Designing a minibinder for a BspA family surface protein

The target is a BspA family leucine-rich repeat surface protein from Bacilli.

Target sequence: MTDMSYMFDACSGLQTLDVSNFETSQVTDMSSMFDACSGLQTLDVSNFDTSQVTNMRGMFFLCTGLQTLDVSNFDTSQVTDMNNMFAGCKALQTLDLSNFNTNQVTDMAGMFSSCDKIQTVNVSNFDTSQVTNMRGMFSHCWELQALDVTKFDTSKVTDMSDMFYGCKELQTLDVSNFDTSQVIYMSDMFGEC

Starting binder sequence: MEKILKILKSAKPKSKDEVDDEIIKIYLEMRKKYGPEKFKKAGSDFEYELLKAREEVIEEIEK

The two are predicted to dock like this:
């Protein structure tokens, strides 16, 4: 099986889901696999082999009840799309992405949008040199207190609109290294901060 | 987004949780209506507009 996109989409009534026997080694598309699984408070994906996955767009979009999520086993080295990957995970308080390899990612729009409860997320290991879209990447991270984006390469980014909109608790933000020469859309980038 | 905002405001949600209940309903109806293949192509703009409407209504409630 190479396509698991939308496999459990809209399973809003499910409170538990066991995927421990899934064979994922040939899967290339996991986009929206668990989108709108709003009843899940936990999800164990530790058995997933993501080494062939290129698309993780919206994989956990609107998983509004998830309180923890361990993706430390993910191999993201072939991933090109992380658009909305964790958008709407409003109950998630921590997220360890230290094992993510983002050097082929082109789209990070909305990746952490409406993660209402996250107080920190470490993105200092992210390679953003191929990213073209950062629209709303951290929009409405209501409780985000610190964020280090000084390592971001924004030289290919065309859309930064809403990137930090609504980060009401963020006291400092250093964007002095941002290259805006290719940016077309920048509206409300710092609105309601 | 005007259509999403109209639907969301007509439900008269009183809290963040009620807003998110309506957001889930709106998303699920759209997924039923258009199927995954059609939604895959246009979905990122819809998802962006959906969350933007969510945030606007939550801000109105918290004023």
């Amino acid at each position: 099986m190479t396509d698991m996109s939308y496999m459990f989409d809209a399973c809003s009534g499910l409170q538990t889901l066991d995927v421990s026997n899934f064979e994922t080694s040939q899967v290339t598309d996991m986009s929206s696999m668990f989108d709108a699984c709003s009843g899940l408070q936990t999800l164990d994906v530790s058995n997933f082999d993501t080494s062939q996955v290129t698309n993780m767009r919206g994989m956990f979009f609107l998983c509004t009840g998830l309180q923890t999520l361990d993706v430390s086993n993910f191999d993201t080295s072939q991933v090109t799309d992380m658009n909305n990957m964790f958008a709407g995970c409003k109950a998630l308080q921590t997220l360890d992405l230290s094992n993510f390899n983002t050097n082929q990612v082109t789209d990070m729009a909305g990746m952490f949008s409406s993660c209402d409860k996250i107080q920190t997320v470490n993105v200092s290991n992210f390679d953003t040199s191929q990213v073209t879209n950062m629209r709303g990447m951290f929009s409405h991270c209501w409780e985000l207190q610190a964020l280090d984006v000084t390592k971001f390469d924004t030289s290919k980014v065309t859309d930064m609109s809403d990137m930090f909109y609504g980060c009401k608790e963020l006291q400092t933000l250093d964007v002095s290294n941002f290259d805006t020469s290719q940016v077309i859309y920048m509206s409300d980038m710092f609105g309601e901060c | 987004m005007e259509k999403i905002l109209k639907i969301l405001k007509s439900a008269k949600p009183k809290s963040k949780d009620e807003v998110d209940d309506e957001i889930i309903k709106i998303y699920l109806e759209m997924r039923k209506k258009y199927g995954p293949e059609k939604f895959k192509k246009a979905g990122s703009d819809f998802e962006y507009e959906l969350l933007k409407a969510r945030e606007e209504v939550i801000e109105e409630i918290e004023k």

All structures and binding outcomes here are computed rather than measured, so they may be mistaken.

1. How should the L28N design rank against the baseline, which for now is the starting binder, in predicted binding? About level. The binder's Leu28, in helix 2, rests against the target's Ala10, and asparagine keeps that contact. Since a polar side chain serves about as well, the spot seems to depend little on leucine's hydrophobicity. The baseline stays.

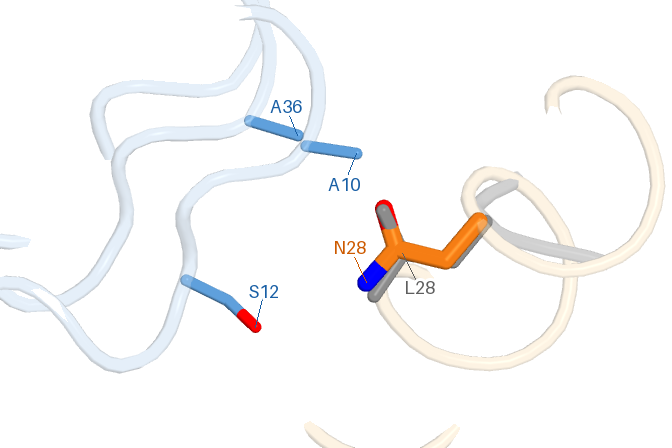
L28N beside the target's Ala10, Ser12 and Ala36, with the old side chain gray, the new one orange and target residues blue. Each close-up shows one of several predicted models, with close polar atoms joined by dashes; the text goes by what most predictions agree on, which may be fewer bonds.

2. What binding outcome is expected from Y48N? Likely weaker than the baseline. In helix 3, the binder's Tyr48 lies against the target's Arg135 and hydrogen-bonds to Asp162. The shorter asparagine gives up both and bonds to the target's Asn84 instead. The binder also loses its Asp45 salt bridge to Arg135 and its Pro36 contact with the target's Tyr6. The new bond appears to be poor compensation, and Tyr48 stays.

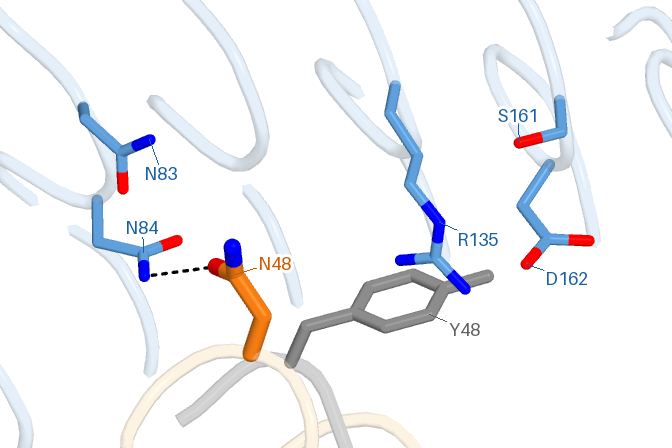
Y48N with the target's Asn84, Arg135 and Asp162.

3. Does K16R make this a better binder in the predictions? Yes, it does. The binder's Lys16, in helix 2, only grazes the target's Trp142. Arginine settles against that ring and forms a salt bridge with the target's Asp116. Its flat, positively charged tip is well suited to an aromatic ring and a carboxylate side by side, which probably explains the gain. K16R joins the baseline.

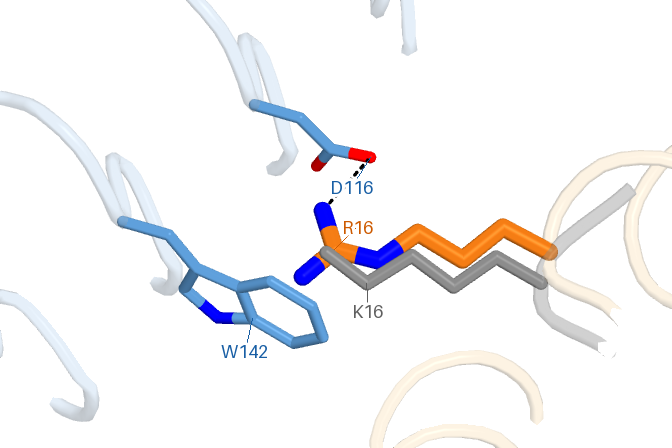
K16R with the target's Asp116 and Trp142.

4. Do E47D and E59F together leave the target more firmly bound in the model? No, less firmly. Both lie in helix 3. The binder's Glu47 forms a salt bridge with the target's Arg57, hydrogen-bonds to Asn84 and touches Phe61; the shorter aspartate keeps only Phe61. At binder position 59, phenylalanine removes a like charge near the target's Glu192 but gives up a hydrogen bond to His140. Either replacement could be responsible, and neither is kept.

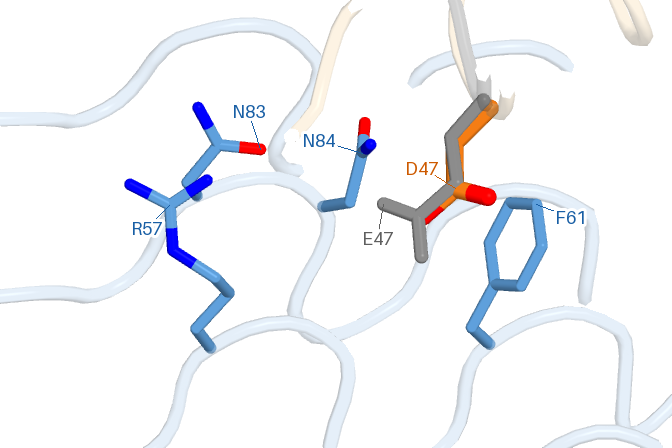
E47D with the target's Arg57, Phe61 and Asn84.

5. Where should E55G rank in predicted binding? Above the baseline. The binder's Glu55, in helix 3, hydrogen-bonds to the target's Ser114 and leans on His140, but it also puts a negative charge near Asp116. Glycine only brushes His140 and Trp142. The binder's Leu51 now reaches the target's Ala87 and Ser114, and Tyr48 fits against Asp162, although Glu59 loses its bond to His140. Less repulsion and a snugger fit seem to outweigh the lost hydrogen bonds. E55G is carried forward.

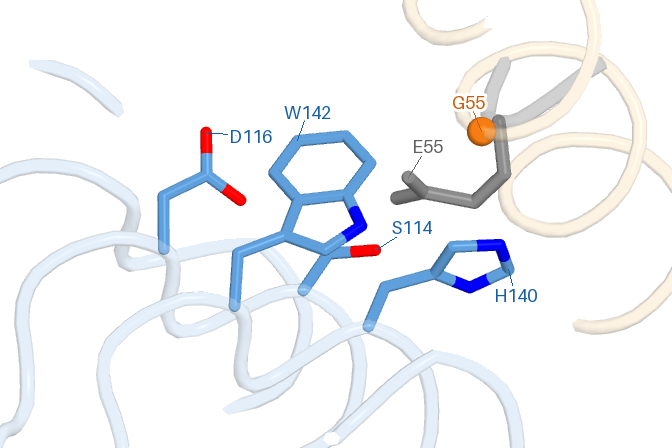
E55G with the target's Ser114, Asp116, His140 and Trp142.

6. What is the expected effect of combining R16E and L28D? Binding is likely impaired. Glutamate at binder position 16 loses arginine's salt bridge and its contact with the target's Trp142, and sets a like charge beside Asp116. Aspartate at binder position 28 only skims the target's Ala10, Ser12 and Ala36. The charge reversal is a natural suspect, but this design cannot separate the two replacements. Both are dropped.

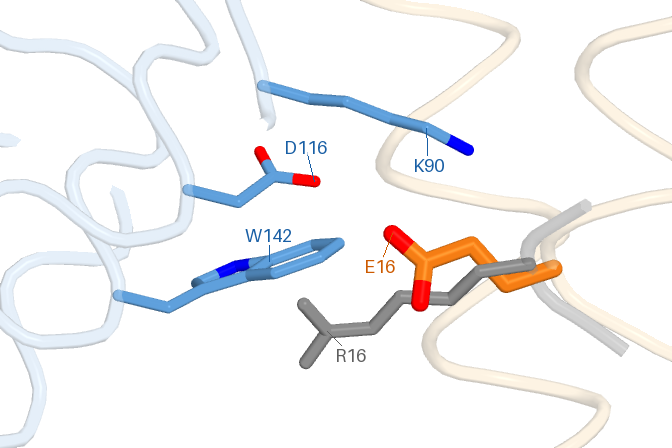
R16E with the target's Lys90, Asp116 and Trp142.

7. Is Y48H predicted to make a better binder? No, it is about the same. Like the binder's tyrosine, histidine lies against the target's Arg135 and Asp162 and hydrogen-bonds to the latter. Elsewhere, the binder's Ser44 gains a bond to the target's Asn83, while Ile24 slips away from the target's Ser38 and Leu62. Set beside the asparagine result, this suggests that position 48 suits a ring that can donate a hydrogen bond. The baseline keeps tyrosine.

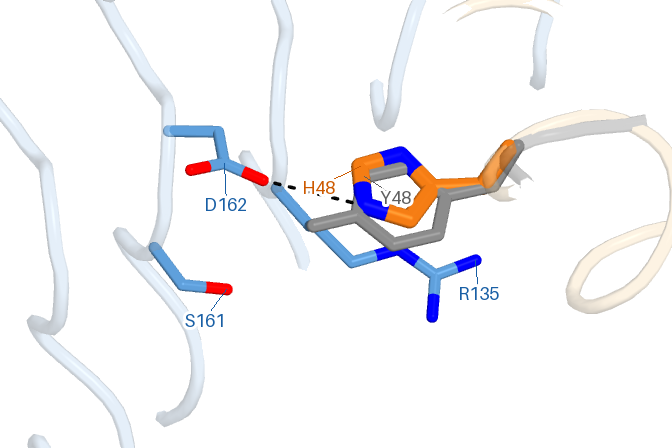
Y48H with the target's Arg135, Ser161 and Asp162.

8. Would R31K hold the target more firmly in the model? No, about as firmly. The binder's Arg31, in helix 2, forms salt bridges with the target's Asp9 and Asp35 and rests against Tyr6. Lysine preserves all of this, so the acidic patch appears content with either long, positive side chain. Arg31 stays.

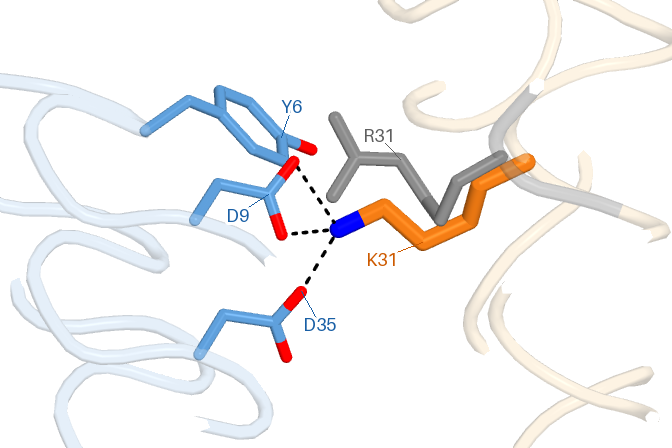
R31K with the target's Tyr6, Asp9 and Asp35.

9. How should R31K paired with P36I rank in predicted binding? Level with the baseline. The binder's Lys31 again pairs with the target's Asp9 and Asp35, but this time loses contact with Tyr6. In helix 3, isoleucine at binder position 36 sits against that tyrosine, which proline only grazes. One contact with the ring seems to be traded for another, and neither replacement is adopted.

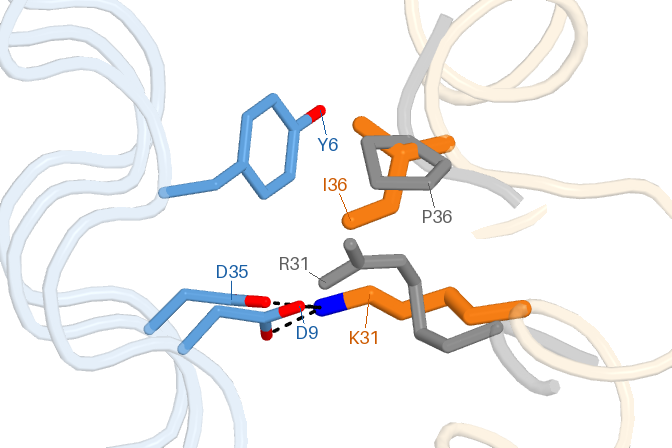
R31K and P36I with the target's Tyr6, Asp9 and Asp35.

10. What should we expect L51D to do to binding? Likely weaken it. The binder's Leu51 nestles against the target's Phe61, Ala87 and Ser114. Aspartate exchanges this packing for hydrogen bonds to Ser114, Ser139 and His140. The binder's Arg54 and Glu59 also gain bonds, to the target's Ser114 and Tyr165 respectively, while Ile24 loses its contacts. Pulling a charge out of water is costly, and the added bonds probably cannot repay both that and the lost hydrophobic contact. Leu51 stays.

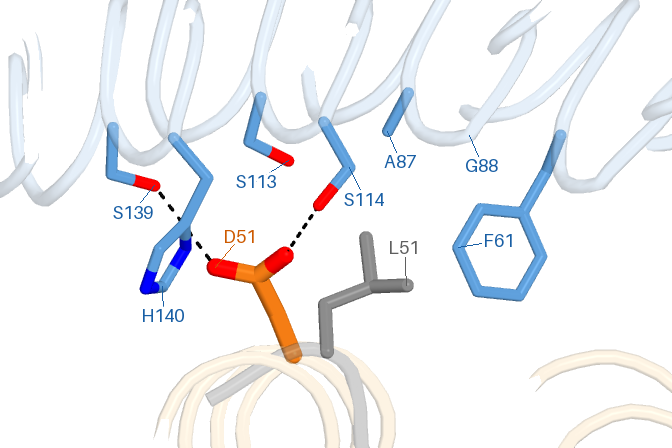
L51D with the target's Phe61, Ala87, Ser114, Ser139 and His140.

11. Does L28N improve predicted binding now that the baseline carries K16R and E55G? No, it again makes little difference. Asparagine touches the target's Ala10 just as leucine does. The binder's Arg31 gains a close contact with the target's Asp9, and its Phe39 with Tyr6, with no evident benefit. Leu28 remains.

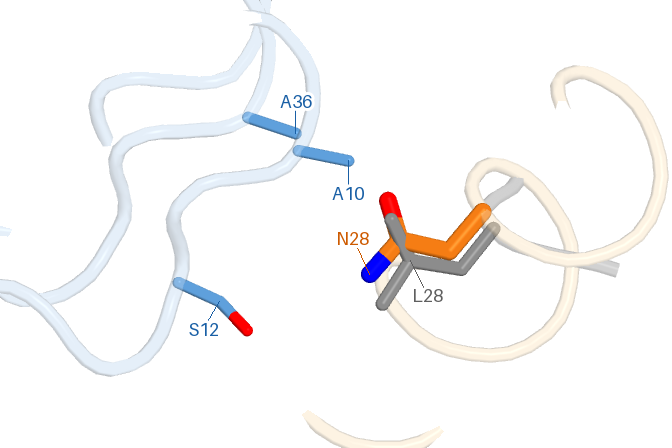
L28N with the target's Ala10, Ser12 and Ala36.

12. Are Y34L and G43A together predicted to grip the target more firmly? Yes, more firmly. Binder position 34, in helix 2, makes no lasting target contact with either side chain, and position 43, in helix 3, only brushes the target's Arg57 before and after. The binder's Ser44 gains hydrogen bonds to the target's Asn83 and Arg135, and Arg31 fits against Asp9. Meanwhile Ile24 loses its contacts, and the binder's Lys40 loses a bond to the target's Ser5. Direct contacts at the replaced positions do not explain the gain. Alanine may steady the helix better than glycine, but neither replacement can be credited alone. Both enter the baseline.

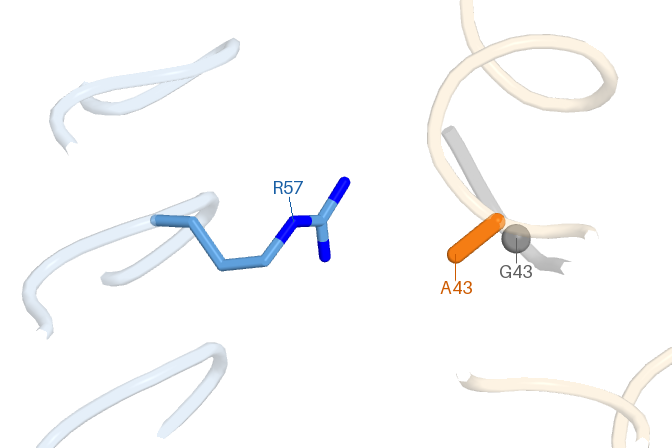
G43A with the target's Arg57.

13. Where should the Y48E design stand in predicted binding? Below the baseline. Glutamate stays against the target's Arg135 and even forms a salt bridge with it, but it replaces tyrosine's hydrogen bond to Asp162 with a like charge. The binder's Asp45 salt bridge and Ser44 backbone bond to Arg135 disappear, although Ile24 regains contact. The new acid may both repel Asp162 and compete with its own neighbors for Arg135. Tyr48 is retained.

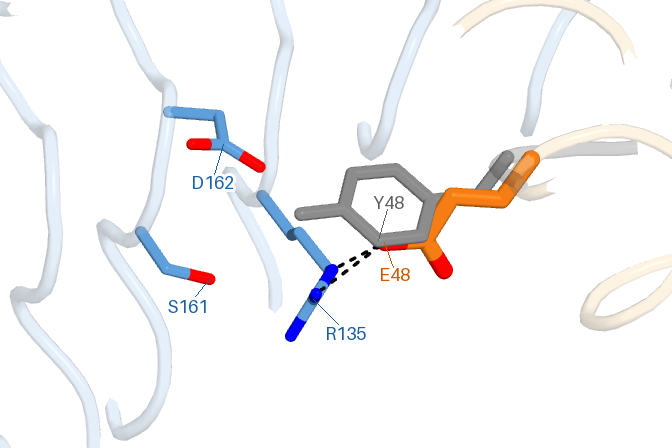
Y48E with the target's Arg135, Ser161 and Asp162.

14. What is the expected result of G55A? Binding likely comparable to the baseline. Alanine's methyl group rests on the target's His140 and Trp142, which glycine hardly reaches. The binder's Glu59 also meets Trp142, while its Arg54 comes near the like charge of the target's Lys90. Both small, neutral residues seem to suit position 55, which fits the idea that glutamate's charge or bulk is the drawback. Gly55 stays.

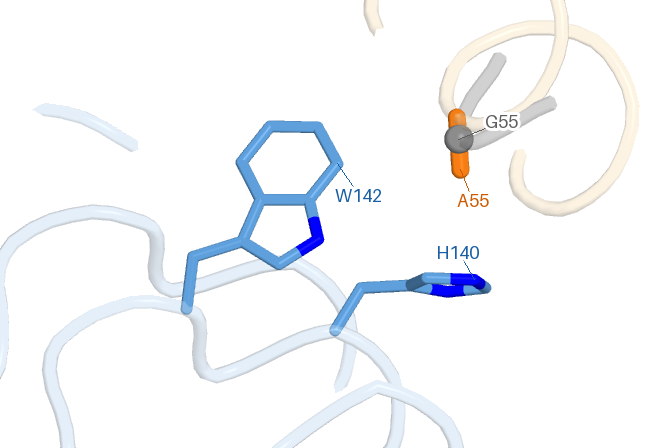
G55A with the target's His140 and Trp142.

15. Does R54Y make a better binder in the model? No, a much worse one. The binder's Arg54, in helix 3, forms a salt bridge with the target's Asp116. Tyrosine hydrogen-bonds to Asp116 and Lys90 and lies against the target's Lys90 and Trp142, and Ile24 regains contact too. However, the arginine's salt bridge is gone, as is the one between the binder's Asp17 and Lys90. These charge pairs appear to be worth far more than the added contacts. Arg54 is kept.

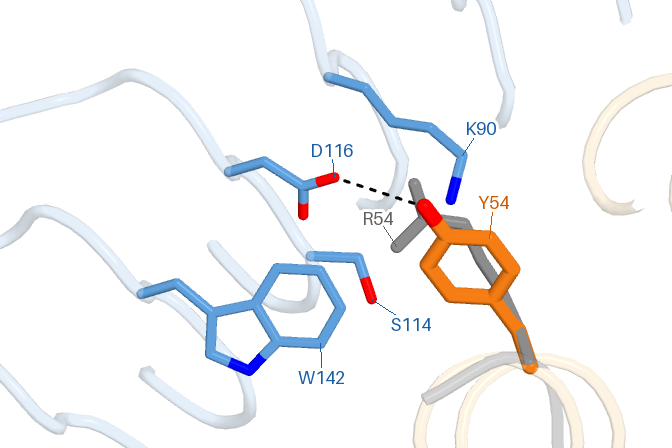
R54Y with the target's Lys90, Asp116 and Trp142.

16. Would Y27S with E47D leave the target more firmly bound in the predictions? No, far less firmly. The binder's Tyr27, in helix 2, hydrogen-bonds to the target's Asp35 and spreads across Asp35, Ala36, Phe61 and Leu62; serine makes no lasting contact. Aspartate at binder position 47 keeps the target's Arg57 and Phe61 this time, but loses Asn84 and sits near the like charge of Asp35. The binder's Arg31 also leaves the target's Tyr6, and Ser44 loses a bond to Arg135. Removing the ring is plausibly costly, though its share is not isolated. Neither replacement is kept.

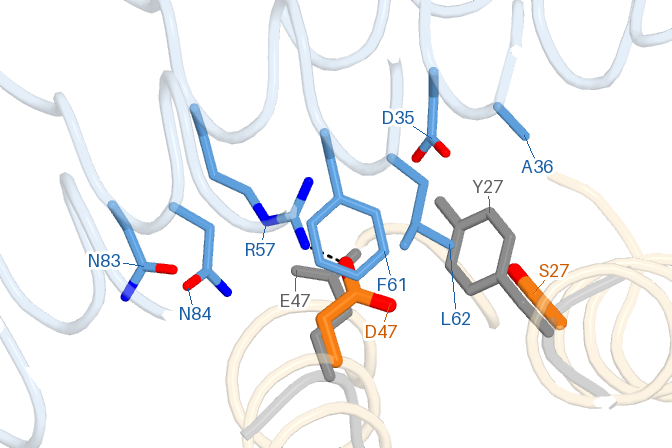
Y27S and E47D with the target's Asp35, Ala36, Arg57, Phe61, Leu62 and Asn84.

17. How should A43M rank in predicted binding? Below the baseline. Despite its length, methionine only brushes the target's Arg57, as alanine does. The binder's Ser44 loses a hydrogen bond to the target's Arg135, and the binder's Arg16 and Arg54 come near the target's positively charged Lys117 and Lys90, respectively. The extra bulk may shift how the binder sits, since the contact at position 43 itself explains little. Ala43 stays.

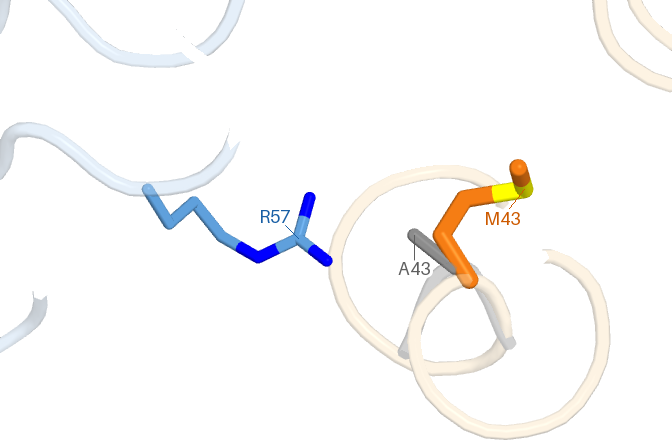
A43M with the target's Arg57.

18. What binding outcome is expected from E59D? Likely about the same as the baseline. The binder's Glu59 now only skims the target's His140, Trp142 and Tyr165. Aspartate finds a salt bridge with the target's Lys168, while the binder's Ser44 loses a bond to Arg135. The changes may offset each other, or a charge pair so near the binder's end may add little. The baseline is unchanged.

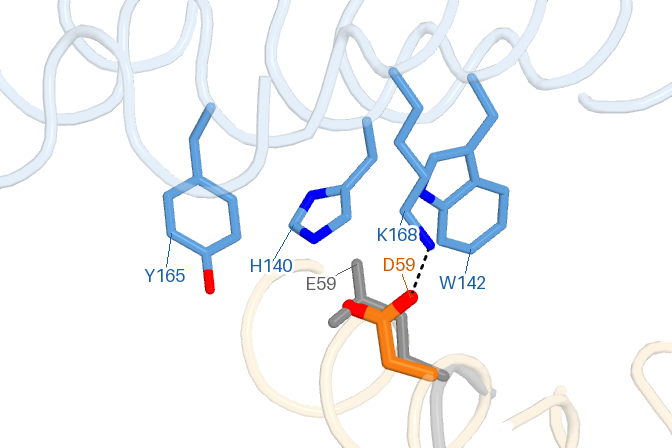
E59D with the target's His140, Trp142, Tyr165 and Lys168.

The best design overall is design 12, which carries K16R, E55G, Y34L and G43A. It is predicted to bind far better than the starting binder, and its interface is modelled with confidence.

Final binder sequence: MEKILKILKSAKPKSRDEVDDEIIKIYLEMRKKLGPEKFKKAASDFEYELLKARGEVIEEIEK

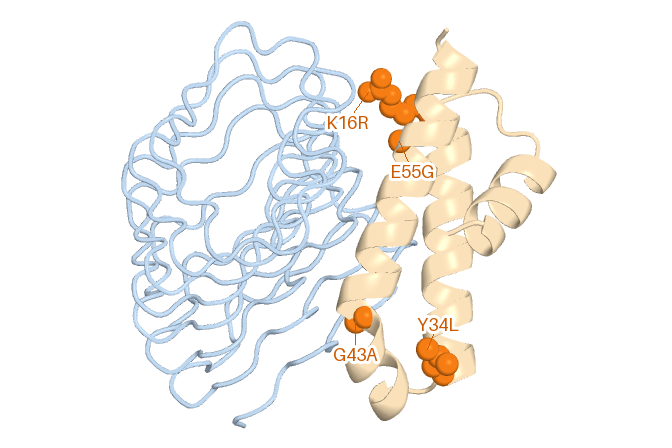
The whole final complex, with the target pale blue, the binder pale orange and the side chains that differ from the start shown as orange spheres.

What does this target want from a binder? The predictions favor hydrophobic packing around the target's Phe61 and Leu62, supplied by the binder's Ile23, Tyr27 and Leu51, with well-matched charges around it. The target's Asp116 suits arginines at binder positions 16 and 54, while its Asp9 and Asp35 accept arginine or lysine at 31. The binder's Asp17 and Asp20 pair with the target's Lys90, Asp45 with Arg135, Glu47 with Arg57, and Lys52 with Asp162. The binder's Ser44 adds hydrogen bonds to the target's Asn83 and Arg135, and Ile58 rests on Trp142, though several of these residues are never varied.

At binder position 48, the predictions favor a hydrogen-bonding ring, tyrosine or histidine, and at 43 and 55 they favor small, neutral residues. Position 28 tolerates leucine or asparagine, and 59 either acid. They disfavor acids facing the target's Asp116 or Asp162, a charge in place of the binder's Leu51, and a tyrosine in place of Arg54. Designs that shorten Glu47 or remove the Tyr27 ring also fare worse, though only in paired replacements. Throughout, the predictions favor preserving hydrophobic packing and established charge pairs over simply adding hydrogen bonds.